# Variants of a minibinder against a DUF1801 domain-containing protein

Our target is a DUF1801 domain-containing protein from Actinomycetota.

Target sequence: MSSKQVTAHLAKLPQPQKSTLQELRKSILEVIPEAEEVISYGFPGYRINGKIICGFDAFKNHCSFFPHSSLVIPELEKELLNYKTSKGALQFAVDKPLPKSLVRKLIKTRMRLLAETK

Starting minibinder sequence: SALLEEYLAFLYDFKSILERIIRLERYVTRSEHEAAENQLSFVEGLIGFARSETDEYIRSVMRRLQPTYDFFKRLLERAERRA

Predicted starting complex, target first:
Amino acid sequence: MSSKQVTAHLAKLPQPQKSTLQELRKSILEVIPEAEEVISYGFPGYRINGKIICGFDAFKNHCSFFPHSSLVIPELEKELLNYKTSKGALQFAVDKPLPKSLVRKLIKTRMRLLAETK
Amino acid sequence: SALLEEYLAFLYDFKSILERIIRLERYVTRSEHEAAENQLSFVEGLIGFARSETDEYIRSVMRRLQPTYDFFKRLLERAERRA
């Protein structure tokens, strides 16, 4: 159900955004195959045990990755030097998918921080 | 532009609502508190790039976020009555 909604969302995107986010979706699911794909408040997201781990969307001039944490991006400052960032969003070019290794670091950092705040 | 100013006003109002919910931690469930924290991070991400977004983007995001804004505004009102 939720995967169908994410598929439909991506299908509406123009190229190259569509391909770029299809690759991001694949990378996310390789790292957290157990996650539920959702459309959370109008944006694709990935949920484990009721918690949103990450999300994304594409826009006219960029794509965004949302770690749903103000701590993830600052912790990975060195790995993200070549990207436009804020504490809650990472922007990347519409035709330049995030590398799988970077997606893994973003997600693993989010999950580690979630485990530590209990 | 007037639309950008409206967008920033909406986002900062949303941020303020979320911050107030977080401060009222004892008057919301743990799940509601976590949702507010996650949403705040998302809203702060949008604020960080707001000035570089197109009008089409801004209209789309405000429309898509309106139901979520309404939900948290109602949550804040409930929490404030309990405090």

Every structure and every change in binding here comes from prediction, with nothing measured.

Step 1. Looking at F49T, the predicted verdict on binding is unfavorable. In the binder's second helix, F49 rests against target K84, T85, S86, A89 and Q91. The threonine variant cannot be placed reliably on the target, so we have no new contacts to compare. Perhaps threonine is too short to reach this surface. The starting sequence remains our working design.

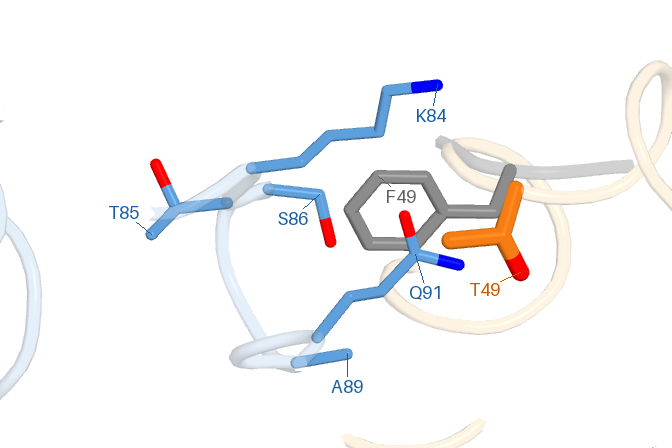
F49T beside target K84, T85, S86, A89 and Q91, with the old side chain in gray, the new one in orange and target residues in blue. Throughout, dashed lines are the polar contacts of just the one model drawn; only those that persist from model to model count as bonds in the text.

Step 2. Relative to the working design, F42I+L65Y makes the predicted interaction weaker. Binder F42, in helix 2, sits against target F43, F66 and H68, while binder L65 reaches that same F43 from helix 3. The variant's position on the target is uncertain. Removing one ring and adding another may upset this hydrophobic cluster, but we cannot blame either replacement alone, and we keep neither.

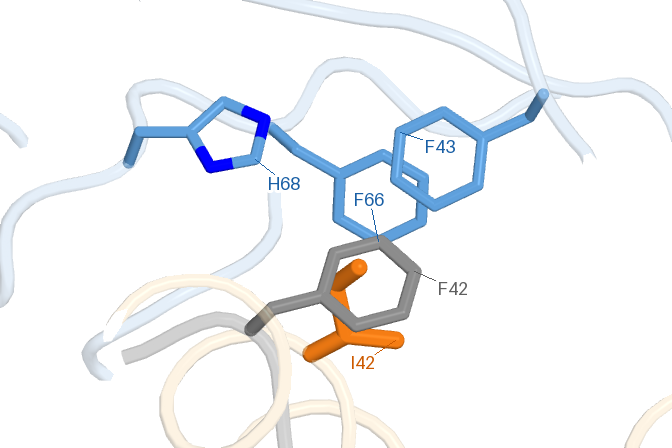
F42I with target F43, F66 and H68.

Step 3. If we make Y57D, binding is expected to be far better. The tyrosine, in helix 3, lies against target F59 and H62. Aspartate lets go of H62, stays against F59 and forms a hydrogen bond to the backbone of target K60. A short hydrogen-bond acceptor seems to suit this spot better than a bulky ring. Y57D enters the working design.

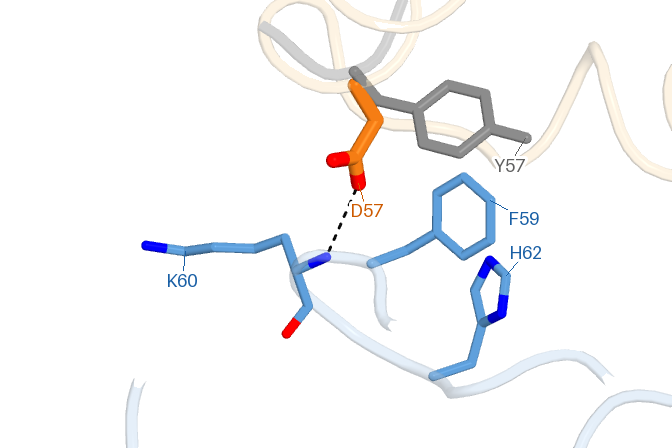
Y57D with target F59, K60 and H62.

Step 4. With F42Y, the complex is predicted to be far looser than with the working design. The ring still meets target F43 and F66, but loses H68. Binder S41 also loses its packing and backbone hydrogen bond with target S69, and binder T54 leaves target K60. New contacts, including a salt bridge from binder E37 to target K51, do not compensate. The added hydroxyl probably fits poorly among the aromatic rings and shifts the interface. We keep phenylalanine.

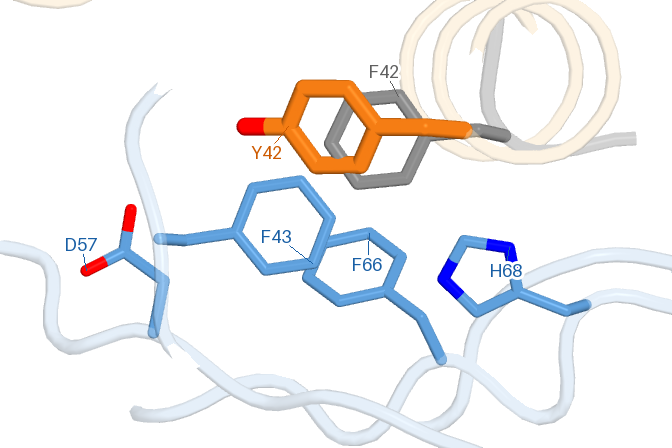
F42Y with target F43, D57, F66 and H68.

Step 5. We compute S41A+D57L against the working design, and the outcome is strongly negative for binding. Binder S41, in helix 2, touches target H68 and S69 and hydrogen-bonds to the S69 backbone, much as binder D57 does to the backbone of target K60. The variant has no dependable placement. Neither new side chain can form a hydrogen bond, a plausible cause, though we cannot divide the cost between them. Both are dropped.

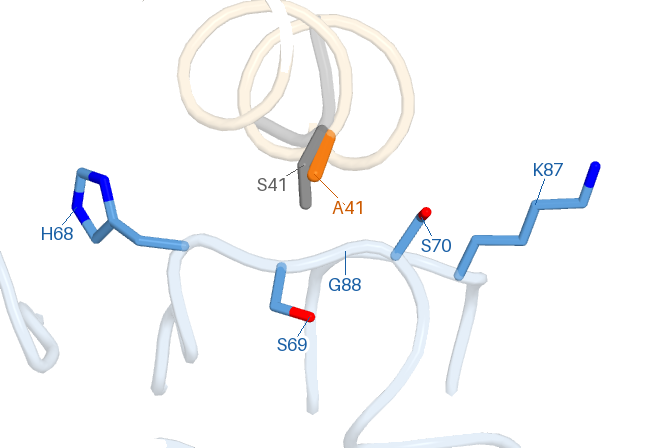
S41A with target H68, S69, S70, K87 and G88.

Step 6. Next is G48N, and predicted affinity worsens. Binder G48, in helix 2, only grazes target S86. Asparagine settles against that serine and hydrogen-bonds to it, so the contacts alone do not explain the loss. There may be too little room for a side chain, or the bond may not repay the cost of shedding water. Glycine stays.

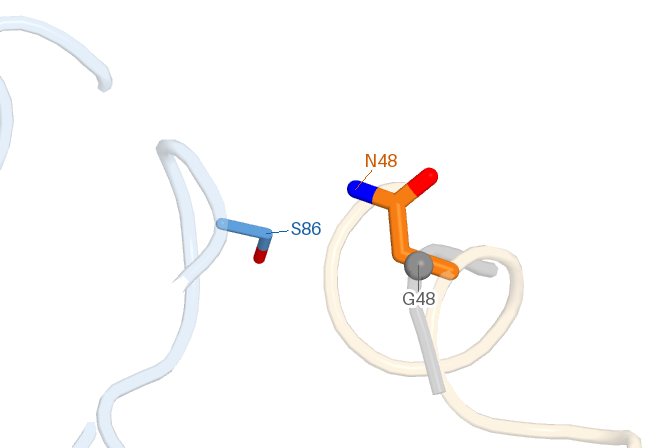
G48N with target S86.

Step 7. Looking at N38S, the computed verdict is strongly favorable. In the working design, N38 of helix 2 makes only glancing contact with target H68 and R110. Serine forms a hydrogen bond to H68. Meanwhile binder E34 switches its salt bridge from target K51 to R110, and binder F72 comes against target Y41. The shorter side chain may put its hydroxyl at a better distance from the histidine. We carry N38S forward.

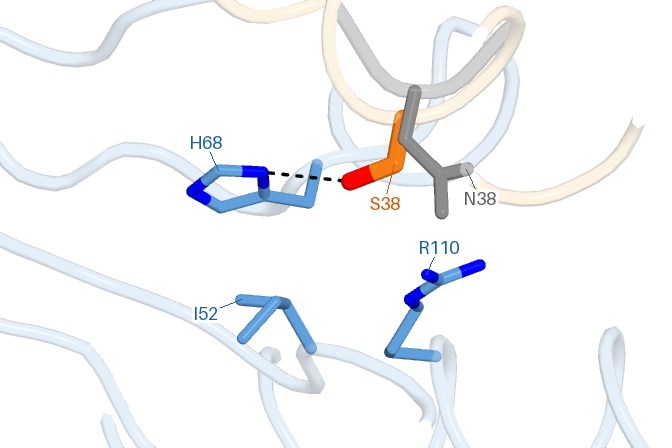
N38S with target I52, H68 and R110.

Step 8. Relative to the working design, F71K makes the modelled interaction neither stronger nor weaker. Binder F71, in helix 3, has no lasting contact with the target, and lysine merely brushes target Y41. Trading a ring for a charge probably matters little because the position lies at the rim of the interface. The working design is unchanged.

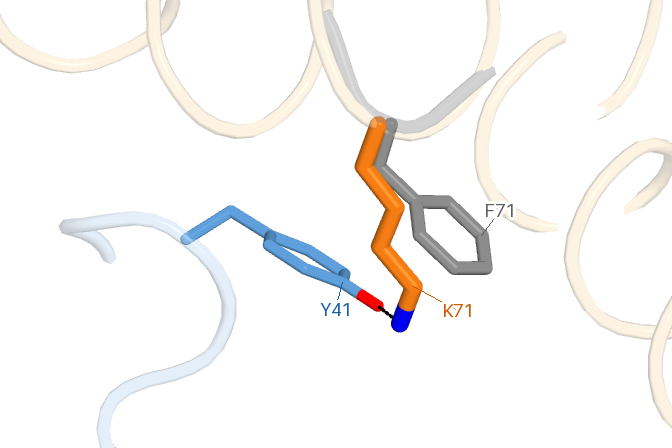
F71K with target Y41.

Step 9. If we make G48Q+L65W, binding is expected to be far poorer. Glutamine presses against target S86 and hydrogen-bonds to the backbone of target T85. Tryptophan keeps leucine's contact with target F43 and adds a bond to the backbone of target Y41. But binder E34, S41 and L46 lose their packing against target K51, H68 and F66, respectively. The extra bulk may pry helix 2 out of place, though we cannot say which replacement is responsible. We take neither.

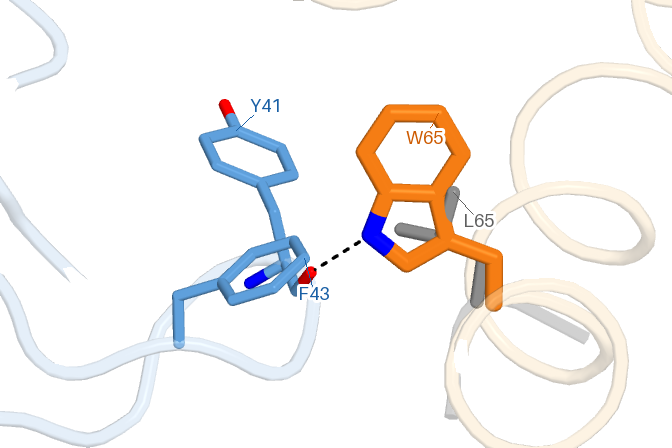
L65W with target Y41 and F43.

Step 10. The complex bearing R64N+F72A is predicted to be looser than the working design's. Binder R64, in helix 3, lies along target F43, hydrogen-bonds to the backbone of target G42 and forms a salt bridge with the target's D57. Asparagine just rests against G42, and alanine gives up the contact of binder F72 with target Y41. Binder F42 gains contact with Y41, but binder V61 and L65 both leave target F43. That wider loss of packing may matter, although the two replacements cannot be separated here. Both are set aside.

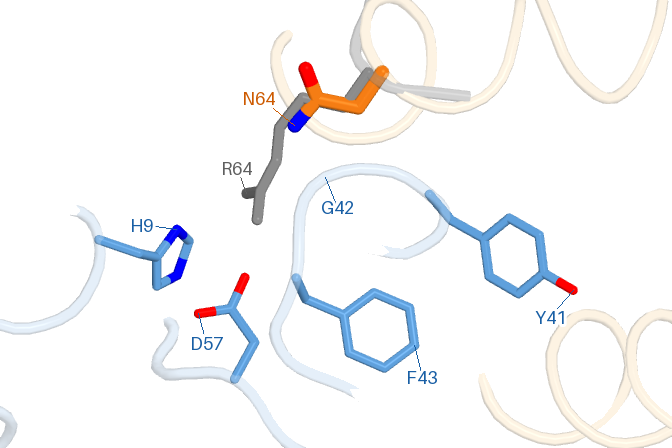
R64N with target H9, Y41, G42, F43 and D57.

Step 11. Computed against the working design, F49I comes out flat for binding. Phenylalanine lies over target K84, T85, S86, A89 and Q91. Isoleucine keeps Q91 and turns to target F59, H62 and F66. Polar contacts are traded too: binder S52 gains a hydrogen bond to target Q91, while binder E53 loses its bond to target H62 and binder E34 its salt bridge to target R110. Gains and losses appear to cancel, and F49 stays.

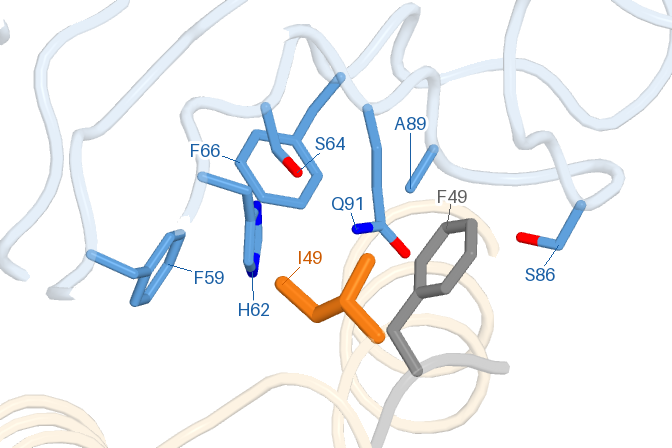
F49I with target F59, H62, S64, F66, S86, A89 and Q91.

Step 12. Next is E53L+T68A, and predicted affinity improves. Binder E53, in the loop after helix 2, touches and hydrogen-bonds to target H62, whereas leucine leans on target F59. In helix 3, alanine keeps threonine's contact with target Y41. Binder F49 also moves from target K84 and T85 toward F59, H62 and S64. Better hydrophobic cover for F59 is a reasonable explanation, but the credit belongs to the pair. Both join the working design.

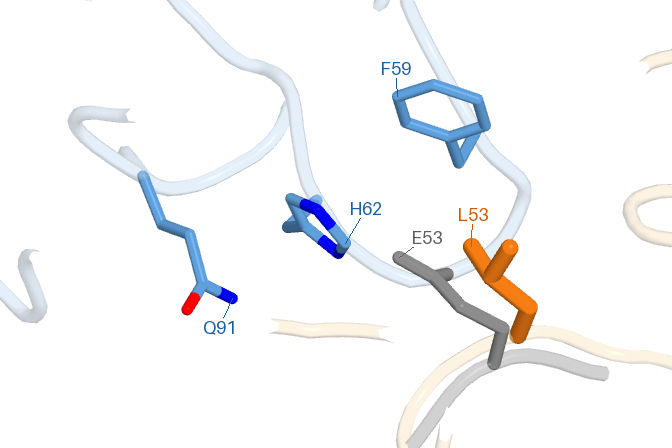
E53L with target F59, H62 and Q91.

Step 13. Looking at F49E, the predicted verdict is neutral. The binder's phenylalanine now contacts target F59, H62, S64, F66, A89 and Q91. Glutamate stays against H62 and Q91 and hydrogen-bonds to H62 and S64. This partly polar site seems to accept hydrogen bonds in exchange for packing. Recall that threonine fares worse, although it is shorter and sits in an earlier design. We retain F49.

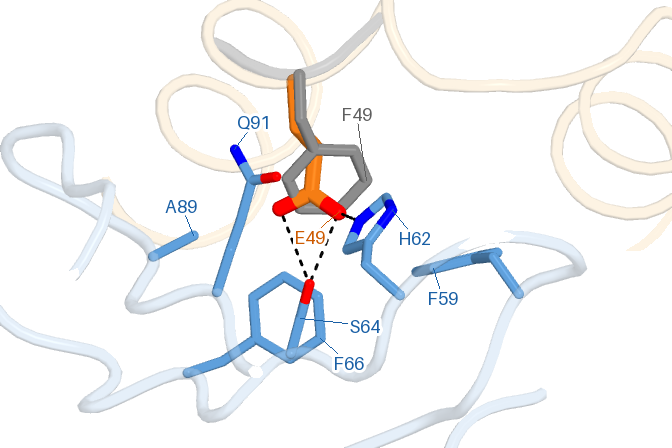
F49E with target F59, H62, S64, F66, A89 and Q91.

Step 14. Relative to the working design, V61L leaves the predicted interaction about as strong. Binder V61, in helix 3, touches target F43, and the longer leucine reaches target F59 as well. At target Y41, binder F71 gains contact while binder Q39 loses it. Either aliphatic side chain appears adequate here, and we stay with valine.

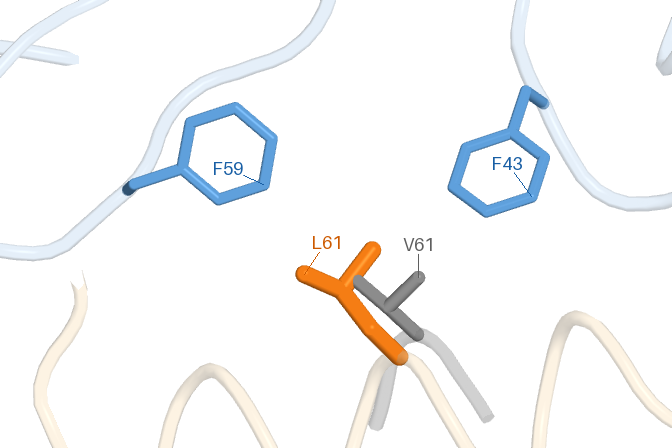
V61L with target F43 and F59.

Step 15. If we make R82N, binding is expected to be comparable. This position is near the binder's C-terminus, in helix 3, and neither arginine nor asparagine holds a contact with the target. That is presumably why removing the charge has so little effect. We do not carry it forward.

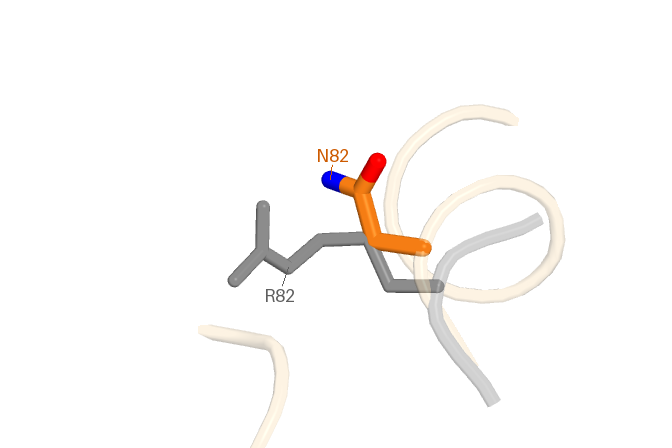
R82N, with no target residue near enough to be drawn.

Step 16. The complex bearing F71R is predicted to be about as tight as the working design's. Phenylalanine only skims target Y41, whereas arginine lies against it, and binder R64 adds packing with target G42. Arginine can pair well with an aromatic ring, but as with lysine, this rim position seems to contribute little. We keep F71.

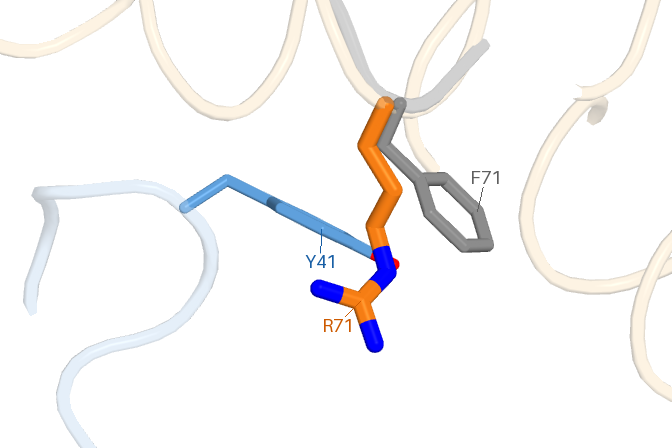
F71R with target Y41.

Step 17. We compute S52T against the working design, and the outcome is flat. Binder S52, at the end of helix 2, hydrogen-bonds to target H62. Threonine preserves that bond, adds packing against H62 and uses its own backbone to bond to target N61. The shared hydroxyl may be doing the useful work, since the extra contacts bring no clear gain. Serine remains.

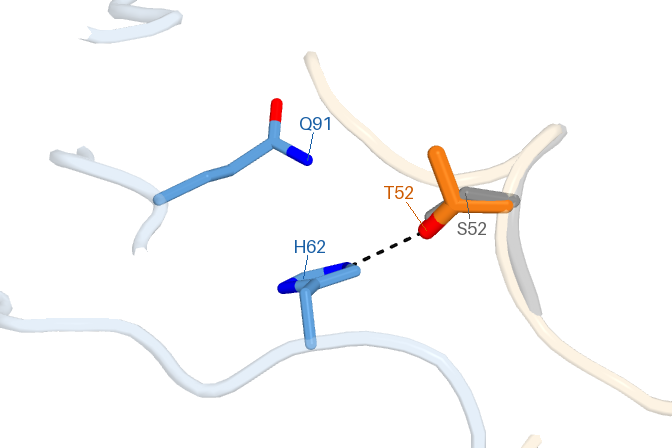
S52T with target H62 and Q91.

Step 18. Next is R64Y, and predicted affinity is maintained. Tyrosine rests against target G42, giving up arginine's bond to that backbone, its contact with target F43 and its salt bridge to the target's D57. At target Y41, binder P67 gains contact while binder Q39 and F72 lose it. So arginine's polar bonds look dispensable. Unlike in step 10, binder V61 and L65 stay against target F43, which may explain the different outcomes. With no gain, we keep R64.

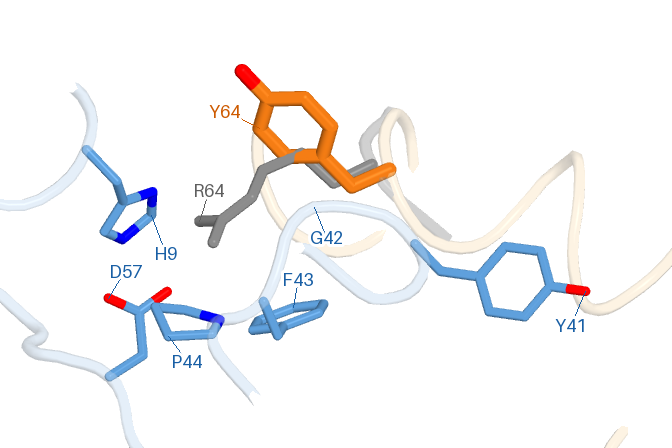
R64Y with target H9, Y41, G42, F43, P44 and D57.

Step 19. Looking at Q39I+T54Q, the computed verdict is neutral. Binder position 39, in helix 2, touches target Y41 before and after, and loop position 54 likewise stays against target K60. Binder R64 adds packing with target G42. These contacts seem undemanding about side-chain chemistry, although opposing effects could be cancelling. Neither replacement is kept.

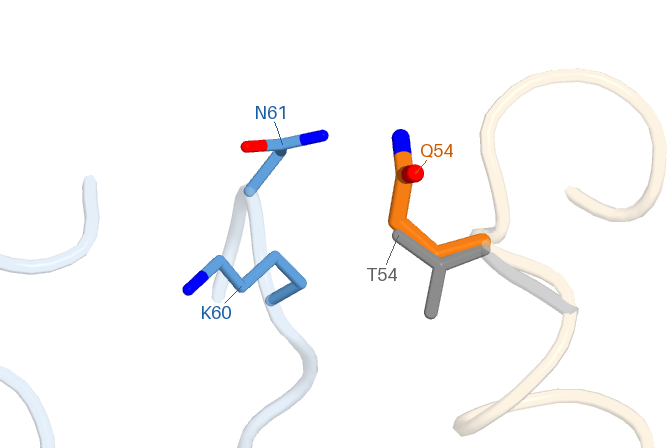
T54Q with target K60 and N61.

The best design in the series is therefore the one from step 12, carrying N38S+E53L+Y57D+T68A. It is predicted to bind far better than the start, and its interface is modelled with confidence.

Final sequence: SALLEEYLAFLYDFKSILERIIRLERYVTRSEHEAAESQLSFVEGLIGFARSLTDEDIRSVMRRLQPAYDFFKRLLERAERRA

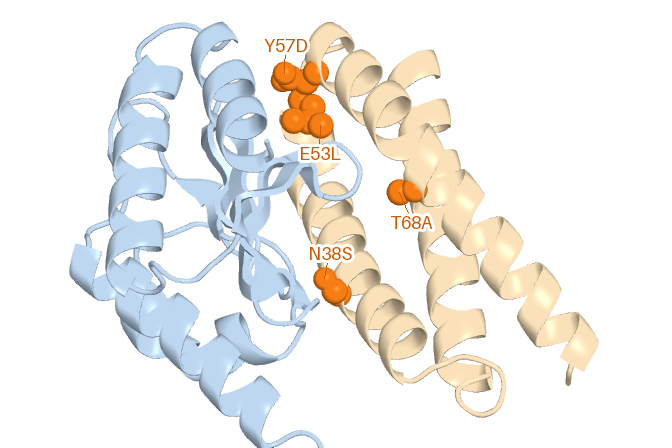
The whole final complex, with the target in pale blue, the binder in pale orange and the side chains that differ from the start as orange spheres.

So what does this target want from a binder? The predictions favor hydrophobic cover for its aromatic residues. Binder F42 sits among target F43, F66 and H68, supported by aliphatic side chains at binder positions 46, 61 and 65. Leucine at binder position 53, against target F59, is favored together with alanine at 68.

Around that core, they favor short polar side chains on the binder: serine at 38 to bond with target H68, and aspartate at 57 to bond with the backbone of target K60. These bring the largest predicted gains. Binder S41, bonded to the backbone of target S69, looks worth keeping, though it is never changed alone. There is more freedom at binder positions 52, 61, 64, 71 and 82, and position 49 accepts phenylalanine, isoleucine or glutamate.

The predictions argue against tyrosine at binder position 42, asparagine in place of G48 and, at least in the starting design, threonine at 49. They also disfavor the pairs F42I+L65Y, S41A+D57L, G48Q+L65W and R64N+F72A. Above all, they favor preserving the fit against target F43, F66 and H68 over adding contacts that disturb it.